# Reading a minibinder's interface with a DUF3006 protein

The starting design is a helical minibinder of 78 residues, set against a DUF3006 domain-containing protein.

Target sequence: MKKIKGIIDRFEEGFAVVEIEGKTKDYPKGIFPREIQIGDVVYITGDKVEIDRRETKKLAKEIEDLMNEVWED

Starting binder: NIRLIIKRAVKKLSKAKNFSELIPLFIEFMKEFIKEARKRGMSKKEKKELREIFTEVMERLMRKRGGKPSAFSLFLLR

Computed backbone of the complex, before any changes:
Amino acid sequence: MKKIKGIIDRFEEGFAVVEIEGKTKDYPKGIFPREIQIGDVVYITGDKVEIDRRETKKLAKEIEDLMNEVWED
Amino acid sequence: NIRLIIKRAVKKLSKAKNFSELIPLFIEFMKEFIKEARKRGMSKKEKKELREIFTEVMERLMRKRGGKPSAFSLFLLR
């Protein structure tokens, strides 16, 4: 089965908009885990979805480090 | 004026077409303000206000994209 890597771009009525290779595609929100959030990196295989926590955390850490830089003087 | 800074930043960064485009723009926004803060020799209180500005800007941007309240805080905990 083919895995599709995407990033949660935004939520609209009843569906999540997923960025895949620079383009967006709409998926029924119900296929995603309940904790899904904007910015989560996901893998979609048919109607199964996994959150890639390693890639998601990597993005979050970069932002957090910059914010902490302002705080720590 | 903090409210004006936030409103202008949200307006500018809302032009990003997708999330992967938004992140580099937000990082650039933060770096500009951090650089100015260091150049001016800002107080501890003023630097704390910058953190609040960055947080509010991203919170508003995520809310505009259908995110829940506190979405940015939860994203940082990922």

Every structure and binding outcome here is a computer prediction, with no laboratory measurement behind it.

Hydrophobic side chains from binder helices 2, 3 and 4 gather around a target helix bearing Ile63, Leu66, Met67, Val70 and Trp71. Binder residues Asn18, Phe19, Ser20 and Arg65 meet the target's strands, while binder Arg78 pairs with target Asp40.

Each new design is built from the best so far, called the working design, and compared with it. Residues belong to the binder unless identified as the target's.

## R51E

Q: What happens when Arg51 in helix 3 becomes glutamate?

A: The design is inferior by the score and is dropped. Arg51 lies against target Met67 and Trp71, hydrogen-bonding to the target's Met67 backbone and Asn68. With glutamate, the binder cannot be placed reliably. A negative charge probably suits the target's acidic tail poorly.

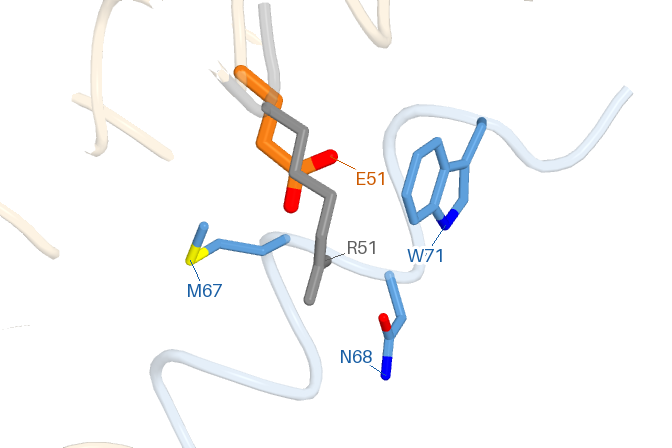
R51E beside target Met67, Asn68 and Trp71, with the old side chain gray, the new one orange and target residues blue. In every panel, a dashed line is a polar contact in that particular model; the text follows the consensus of the predictions, so the two can differ.

## G67W

Q: How does tryptophan fare in place of the loop residue Gly67?

A: By the score it is far inferior, so glycine stays. Gly67 only grazes target Ile38, and the tryptophan design yields no dependable complex. The loop may lack room for a large ring, or need glycine's backbone freedom.

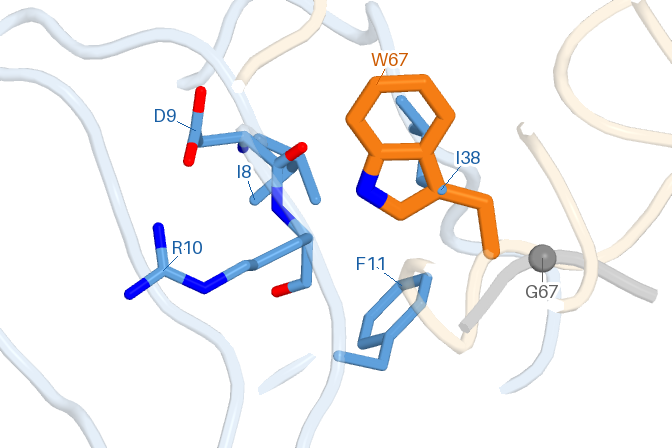
G67W laid onto the earlier design's pose, near target Asp9, Arg10, Phe11 and Ile38.

## S70G

Q: What comes of changing Ser70, also in a loop, to glycine?

A: This design is far superior by the score and becomes the working design. Neither residue keeps a steady contact with the target. Elsewhere, Ile27 gains target Ile63, Lys31 forms a salt bridge with target Glu62, and Arg51 hydrogen-bonds to the backbone of target Val70. The effect seems indirect: a freer loop may let the helices settle differently.

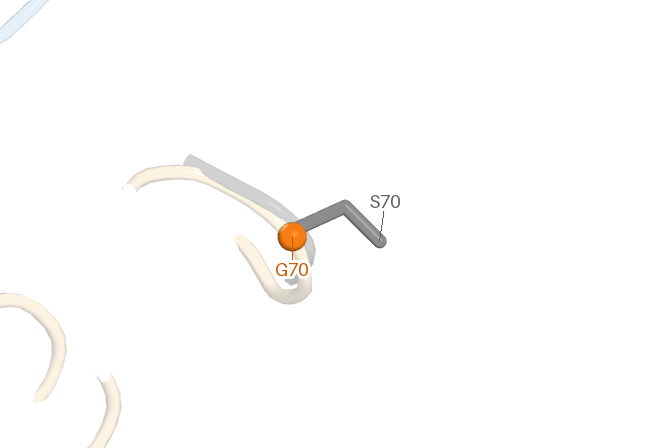
S70G, with no target residue close enough to draw.

## F26E

Q: Suppose Phe26 in helix 2 becomes glutamate. What follows?

A: The result is far inferior by the score, and Phe26 remains. Its ring rests on target Ile63, whereas glutamate leaves the binder's placement uncertain. Burying a charge among hydrophobic side chains is costly and could disturb either the interface or the binder's fold.

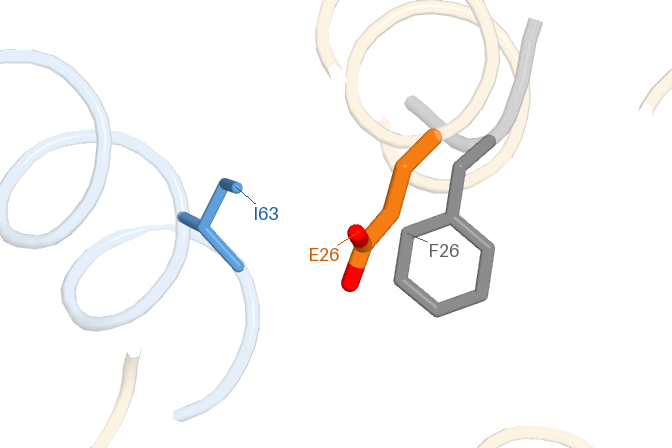
F26E beside target Ile63.

## M62Y and R65W

Q: What do tyrosine at 62 and tryptophan at 65 do in helix 3?

A: Together they are far inferior by the score, and neither is kept. Tyr62 leans on target Ile38, which methionine only brushes. Trp65 retains contact with target Arg10 and the backbone bond to target Phe11, but loses arginine's salt bridge and hydrogen bond to target Asp9. Phe19 and Ser20 also lose backbone bonds. Losing the charge pair is a plausible cause, though the substitutions are not separated.

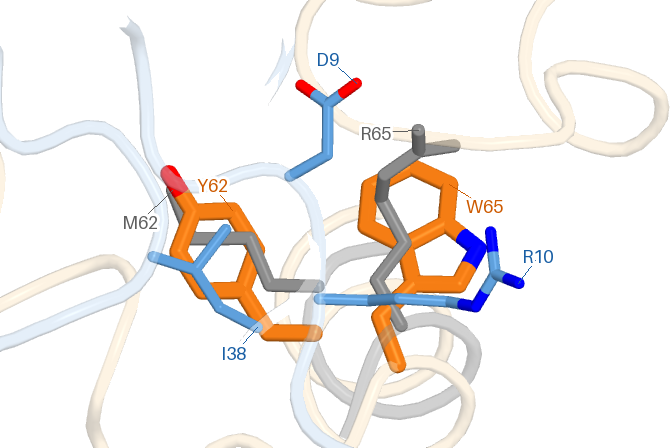
M62Y and R65W with target Asp9, Arg10 and Ile38.

## F75L

Q: How does leucine compare with Phe75 in helix 4?

A: Leucine is inferior by the score and is set aside. Phenylalanine reaches Leu59 and Ala60 on the target helix, while leucine meets target Gly39 instead. Phe26 and Ile27 also let go of target Ile63. The larger ring probably fills the space beside this helix better.

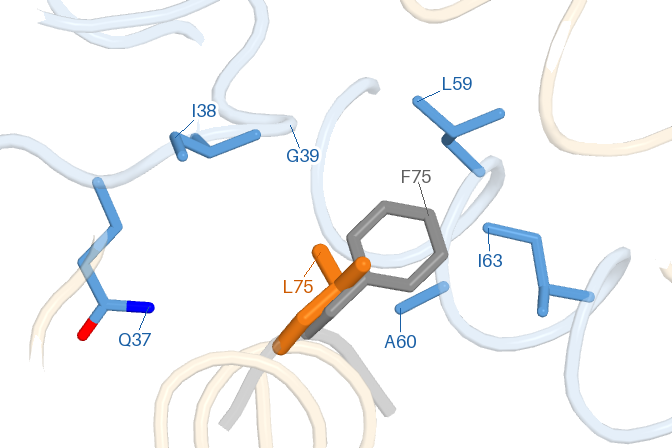
F75L among target Gly39, Leu59, Ala60 and Ile63.

## R51M and M62F

Q: What if helix 3 takes methionine at 51 and phenylalanine at 62?

A: The design is about level by the score, so the working design stands. Met51 gives up arginine's hydrogen bond to the target Val70 backbone but lies against target Met67, Val70 and Trp71. Phe62 makes fuller contact with target Ile38. A long neutral side chain may suffice at 51, although the two effects could be cancelling.

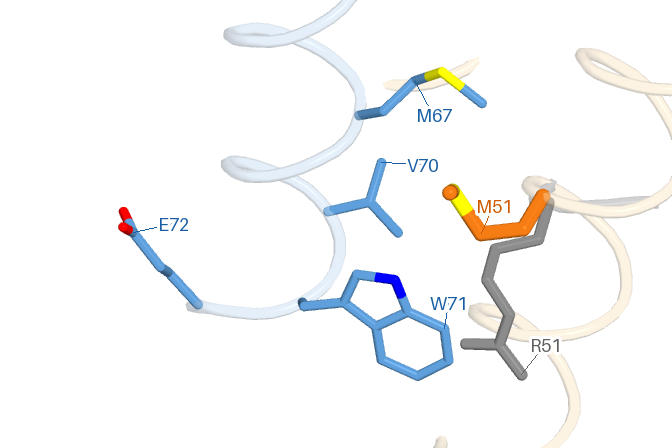
R51M with target Met67, Val70, Trp71 and Glu72.

## N18K and G66N

Q: Where do two loop substitutions, lysine at 18 and asparagine at 66, leave the design?

A: It is inferior by the score, and both are discarded. Lys18 keeps asparagine's contact with target Glu19, adding a salt bridge to it and a hydrogen bond to the target Gly22 backbone. Asn66 bonds to the backbone of target Phe11, which glycine merely skims. However, Ser20 loses its backbone bond to target Glu19, and Arg51 leaves target Val70. These losses may outweigh the local gains.

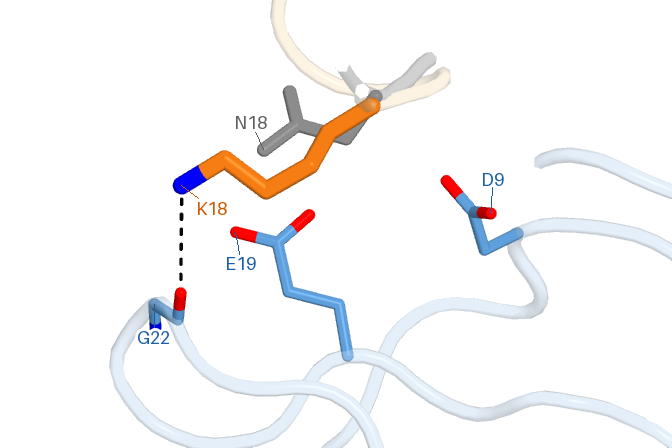
N18K near target Asp9, Glu19 and Gly22.

## K47E

Q: What does reversing the charge of Lys47 in helix 3 do?

A: Glutamate proves superior by the score and joins the working design. Lys47 touches target Val70, whereas Glu47 lies against target Trp71. Phe19 gains target Ile7, Ile63 and a backbone bond to target Glu19, while Phe26 and Ile27 lose target Ile63. The target helix appears to shift. No new salt bridge to the target explains the benefit.

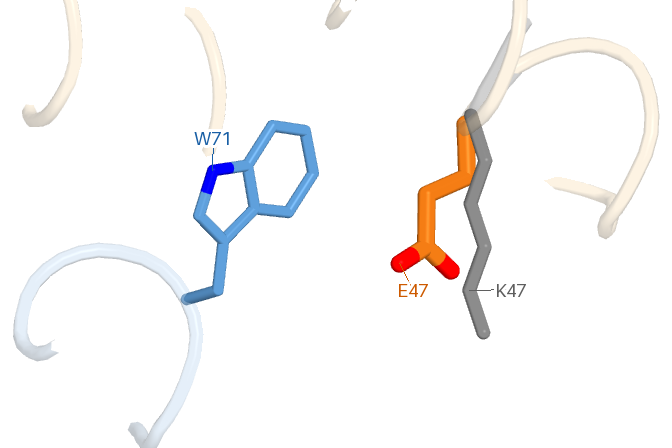
K47E beside target Trp71, with the old binder laid onto the new pose.

## N18L

Q: How does the design respond to leucine at loop position 18?

A: It comes out far inferior by the score, so Asn18 stays. Both residues touch target Glu19, but only asparagine hydrogen-bonds to the target Gly22 backbone. Neighbouring Phe19 also loses the contacts it has just gained. A polar side chain may help seat this loop.

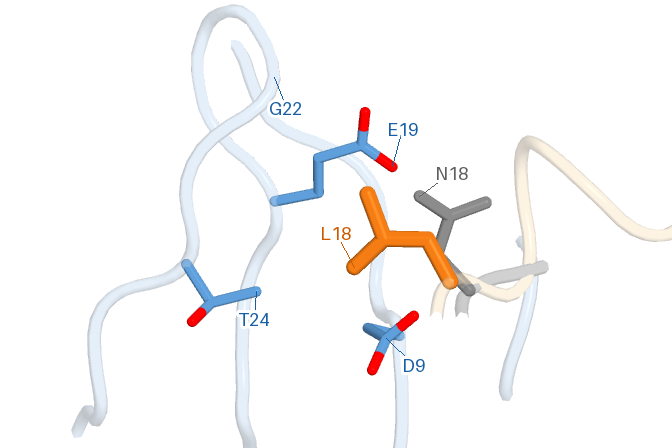
N18L with target Asp9, Glu19, Gly22 and Thr24.

## G66I

Q: And isoleucine in place of the loop residue Gly66?

A: By the score, this design is far inferior and goes no further. Glycine lightly brushes target Phe11 and Ile38, and with isoleucine no trustworthy arrangement emerges. The turn after Arg65 may need glycine's flexibility, which would also fit the earlier design containing G66N.

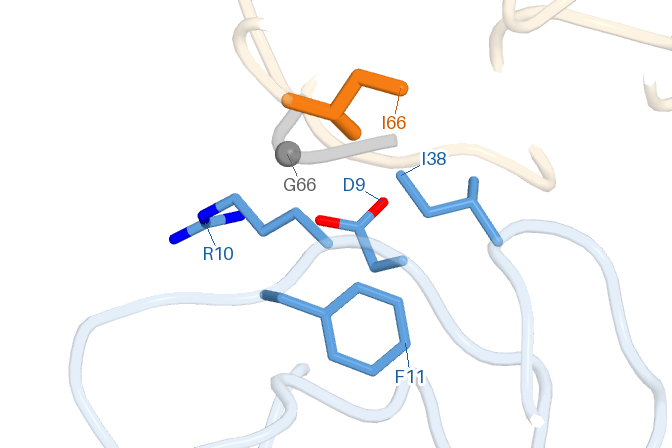
G66I near target Asp9, Arg10, Phe11 and Ile38.

## F19I

Q: What is the effect of exchanging Phe19 in helix 2 for isoleucine?

A: The exchange is far inferior by the score, and phenylalanine is retained. Phe19 spans target Ile7, Ile38, Gly39 and Ile63, with backbone bonds to target Asp9 and Glu19. Isoleucine keeps target Ile7, Asp9 and Ile38 but loses the rest. It is hydrophobic too, yet seems too short to link the target's strands and helix.

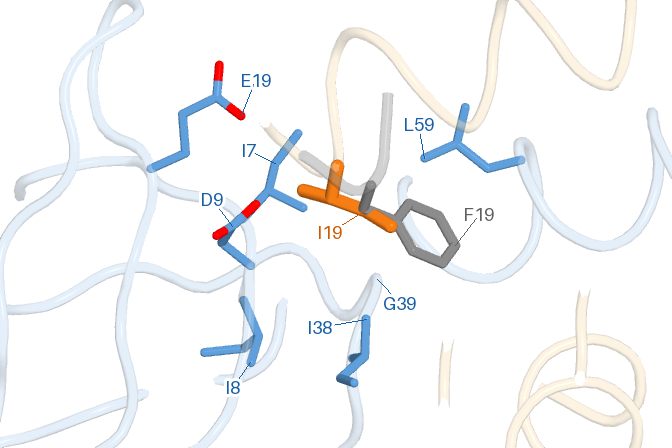
F19I among target Ile7, Asp9, Glu19, Ile38 and Gly39.

## R65A

Q: What happens with alanine at position 65 in helix 3?

A: Alanine is far inferior by the score and is not adopted. Arg65 forms a salt bridge and a hydrogen bond with target Asp9, and also engages target Arg10 and Phe11. Without its side chain, the prediction finds no convincing fit. Taken with the design containing R65W, this suggests arginine is an anchor despite the like charge of target Arg10.

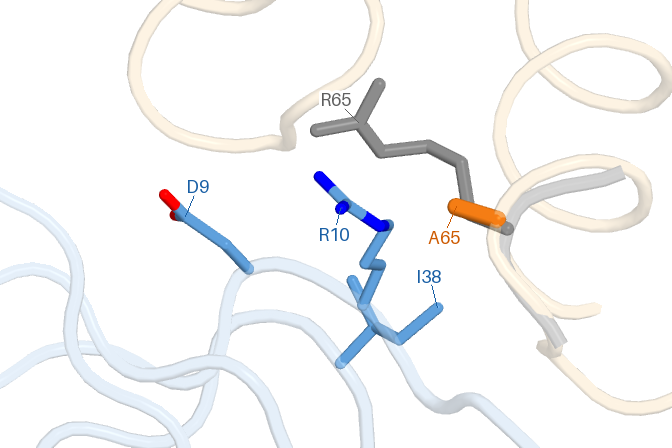
R65A with target Asp9, Arg10 and Ile38.

## K17R

Q: How does arginine compare with the loop residue Lys17?

A: The two are roughly tied by the score, and lysine stays. Each only grazes target Asp9 and Arg10, so swapping one positive side chain for another here presumably changes little.

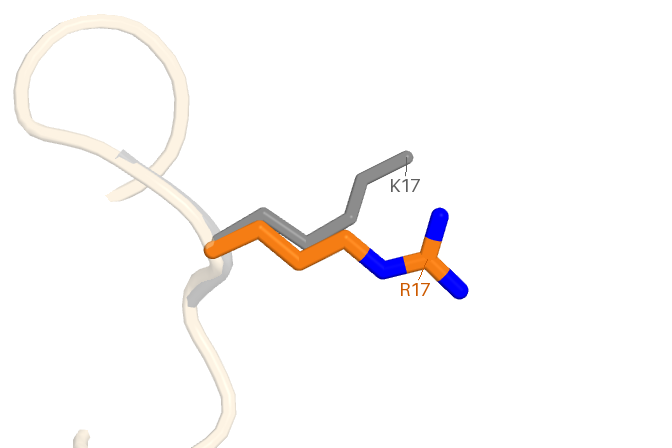
K17R, with no target residue near enough to be shown.

## I27W

Q: What follows when Ile27 in helix 2 becomes tryptophan?

A: The score marks this design as far inferior, so Ile27 remains. Isoleucine sits against target Leu66 and Met67, while tryptophan touches target Leu66 and Val70. The bulky ring may fit poorly between the helices, though the contacts alone do not explain so large a drop.

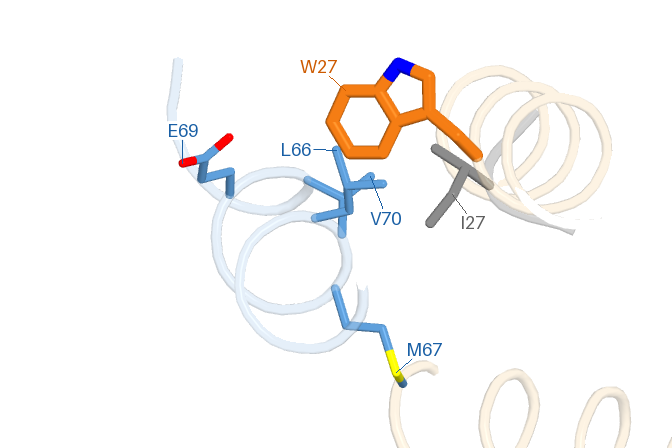
I27W beside target Leu66, Met67, Glu69 and Val70.

## K31V

Q: One turn along helix 2, how does valine fare in place of Lys31?

A: It is far inferior by the score and is dropped. In the working design, Lys31 rests against target Val70. With valine, the complex can no longer be modelled with confidence. Valine's short reach and weaker preference for helices are both possible reasons.

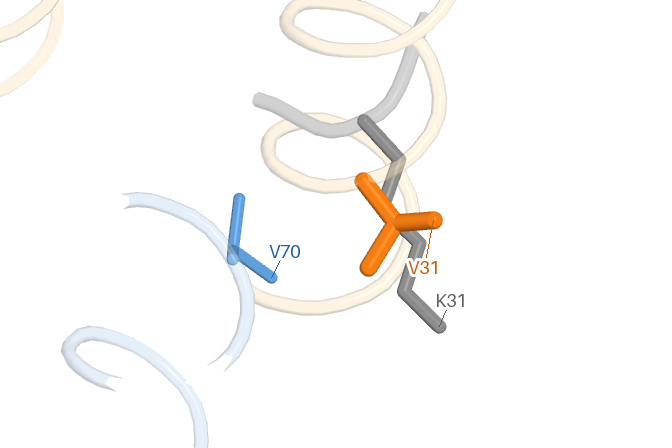
K31V beside target Val70.

## E47N and R51A

Q: What comes of asparagine at 47 with alanine at 51 in helix 3?

A: The pair is far inferior by the score, leaving the working design unchanged. Glu47 and Arg51 both flank target Trp71. Ala51 still touches that ring, but Asn47 leaves it and only skims target Val70. Phe19 also loses contacts. Shorter side chains may enclose the ring less well, though neither substitution can be blamed alone.

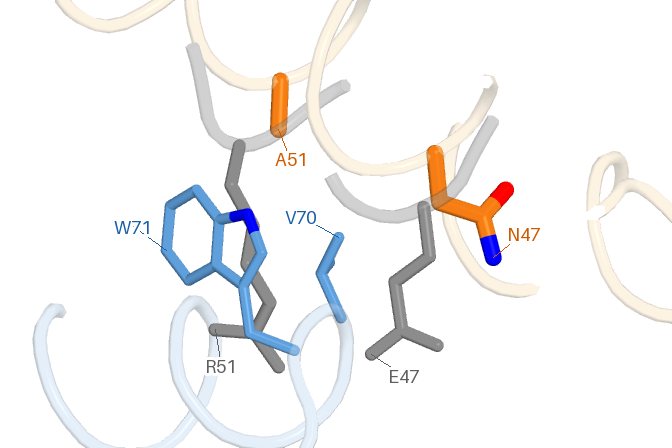
E47N and R51A near target Val70 and Trp71, with the old binder laid onto the new pose.

## I34V and R38K

Q: Suppose helix 2 takes valine at 34 and lysine at 38. What then?

A: The design is superior by the score, and both substitutions are carried forward. Val34 keeps isoleucine's contacts with target Val70 and Trp71. Lys38 preserves the hydrogen bond to the target Trp71 backbone, trading arginine's packing against that residue for a salt bridge with target Asp73. Met42 now reaches target Trp71 too. The charge pair and the repacking may both help, but the credit cannot be divided.

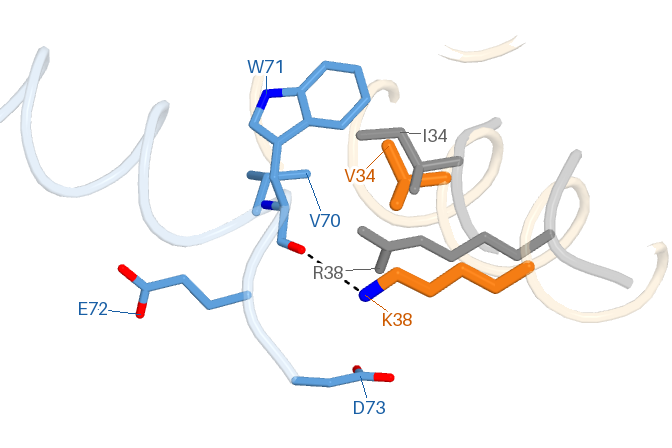
I34V and R38K with target Val70, Trp71, Glu72 and Asp73.

## I23F and R78K

Q: How do phenylalanine at 23 in helix 2 and lysine at the terminal position 78 fare?

A: By the score they are inferior, and neither is kept. Phe23 meets target Ile63, as isoleucine does. Lys78 retains the salt bridge to target Asp40 and contact with target Thr56, but loses target Gln37 and the hydrogen bond to the target Glu35 backbone. Met62 also parts from target Ile38. Either lysine's more limited hydrogen bonding or the added bulk at 23 could be responsible.

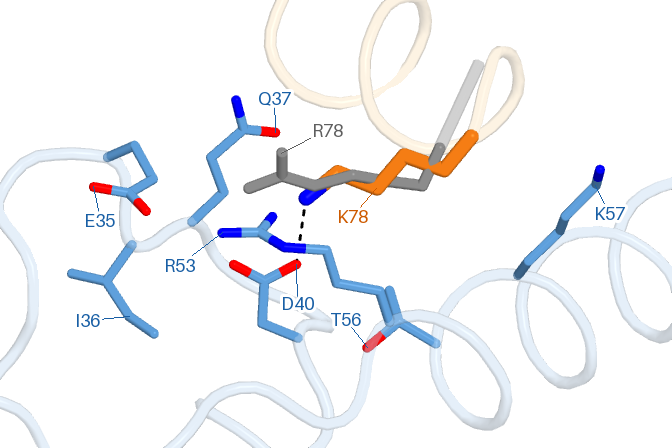
R78K among target Glu35, Gln37, Asp40 and Thr56.

## The design with I34V, R38K, K47E and S70G

The best design overall carries these four substitutions. It is far superior to the start by the score, and its interface is predicted with confidence.

Final binder: NIRLIIKRAVKKLSKAKNFSELIPLFIEFMKEFVKEAKKRGMSKKEEKELREIFTEVMERLMRKRGGKPGAFSLFLLR

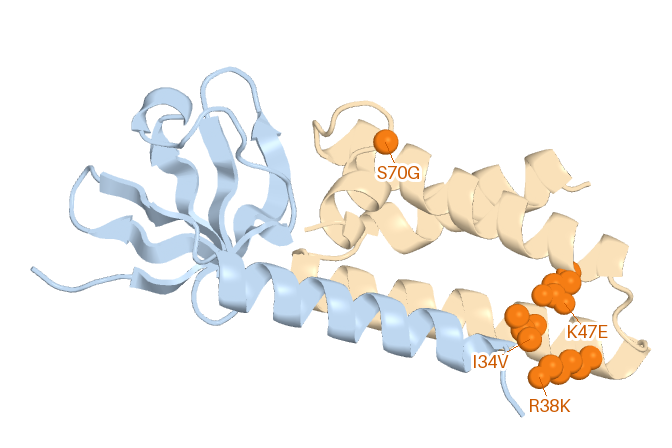
The whole final complex, with the target pale blue, the binder pale orange and side chains that differ from the start as orange spheres.

## What this target wants from a binder

At the target's strands, the predictions favor an aromatic ring at binder position 19, reaching from target Ile7 and Ile38 to target Ile63. Polar Asn18 and Ser20 hydrogen-bond to target Gly22 and Glu19 respectively. Arginine is favored at 65, opposite target Asp9, and less certainly at 78, opposite target Asp40.

Along the target helix, they favor a fitted hydrophobic surface, here made of Ile23, Ile27, Met30, Phe72 and Phe75, with the long Lys31 beside target Val70. Target Trp71 is surrounded by Val34, Met42, Leu50 and Phe54, together with long side chains at 47 and 51. Lys38 supplies a positive partner for target Asp73.

The predictions also favor glycine at loop positions 66, 67 and 70, although these make little or no contact with the target. They disfavor bulky residues at 27, 66 and 67, negative charge at 26 and 51, leucine at 18, and smaller side chains at 19, 31, 65 and 75. A new local contact can come with losses elsewhere, so expected binding is best judged across the whole interface.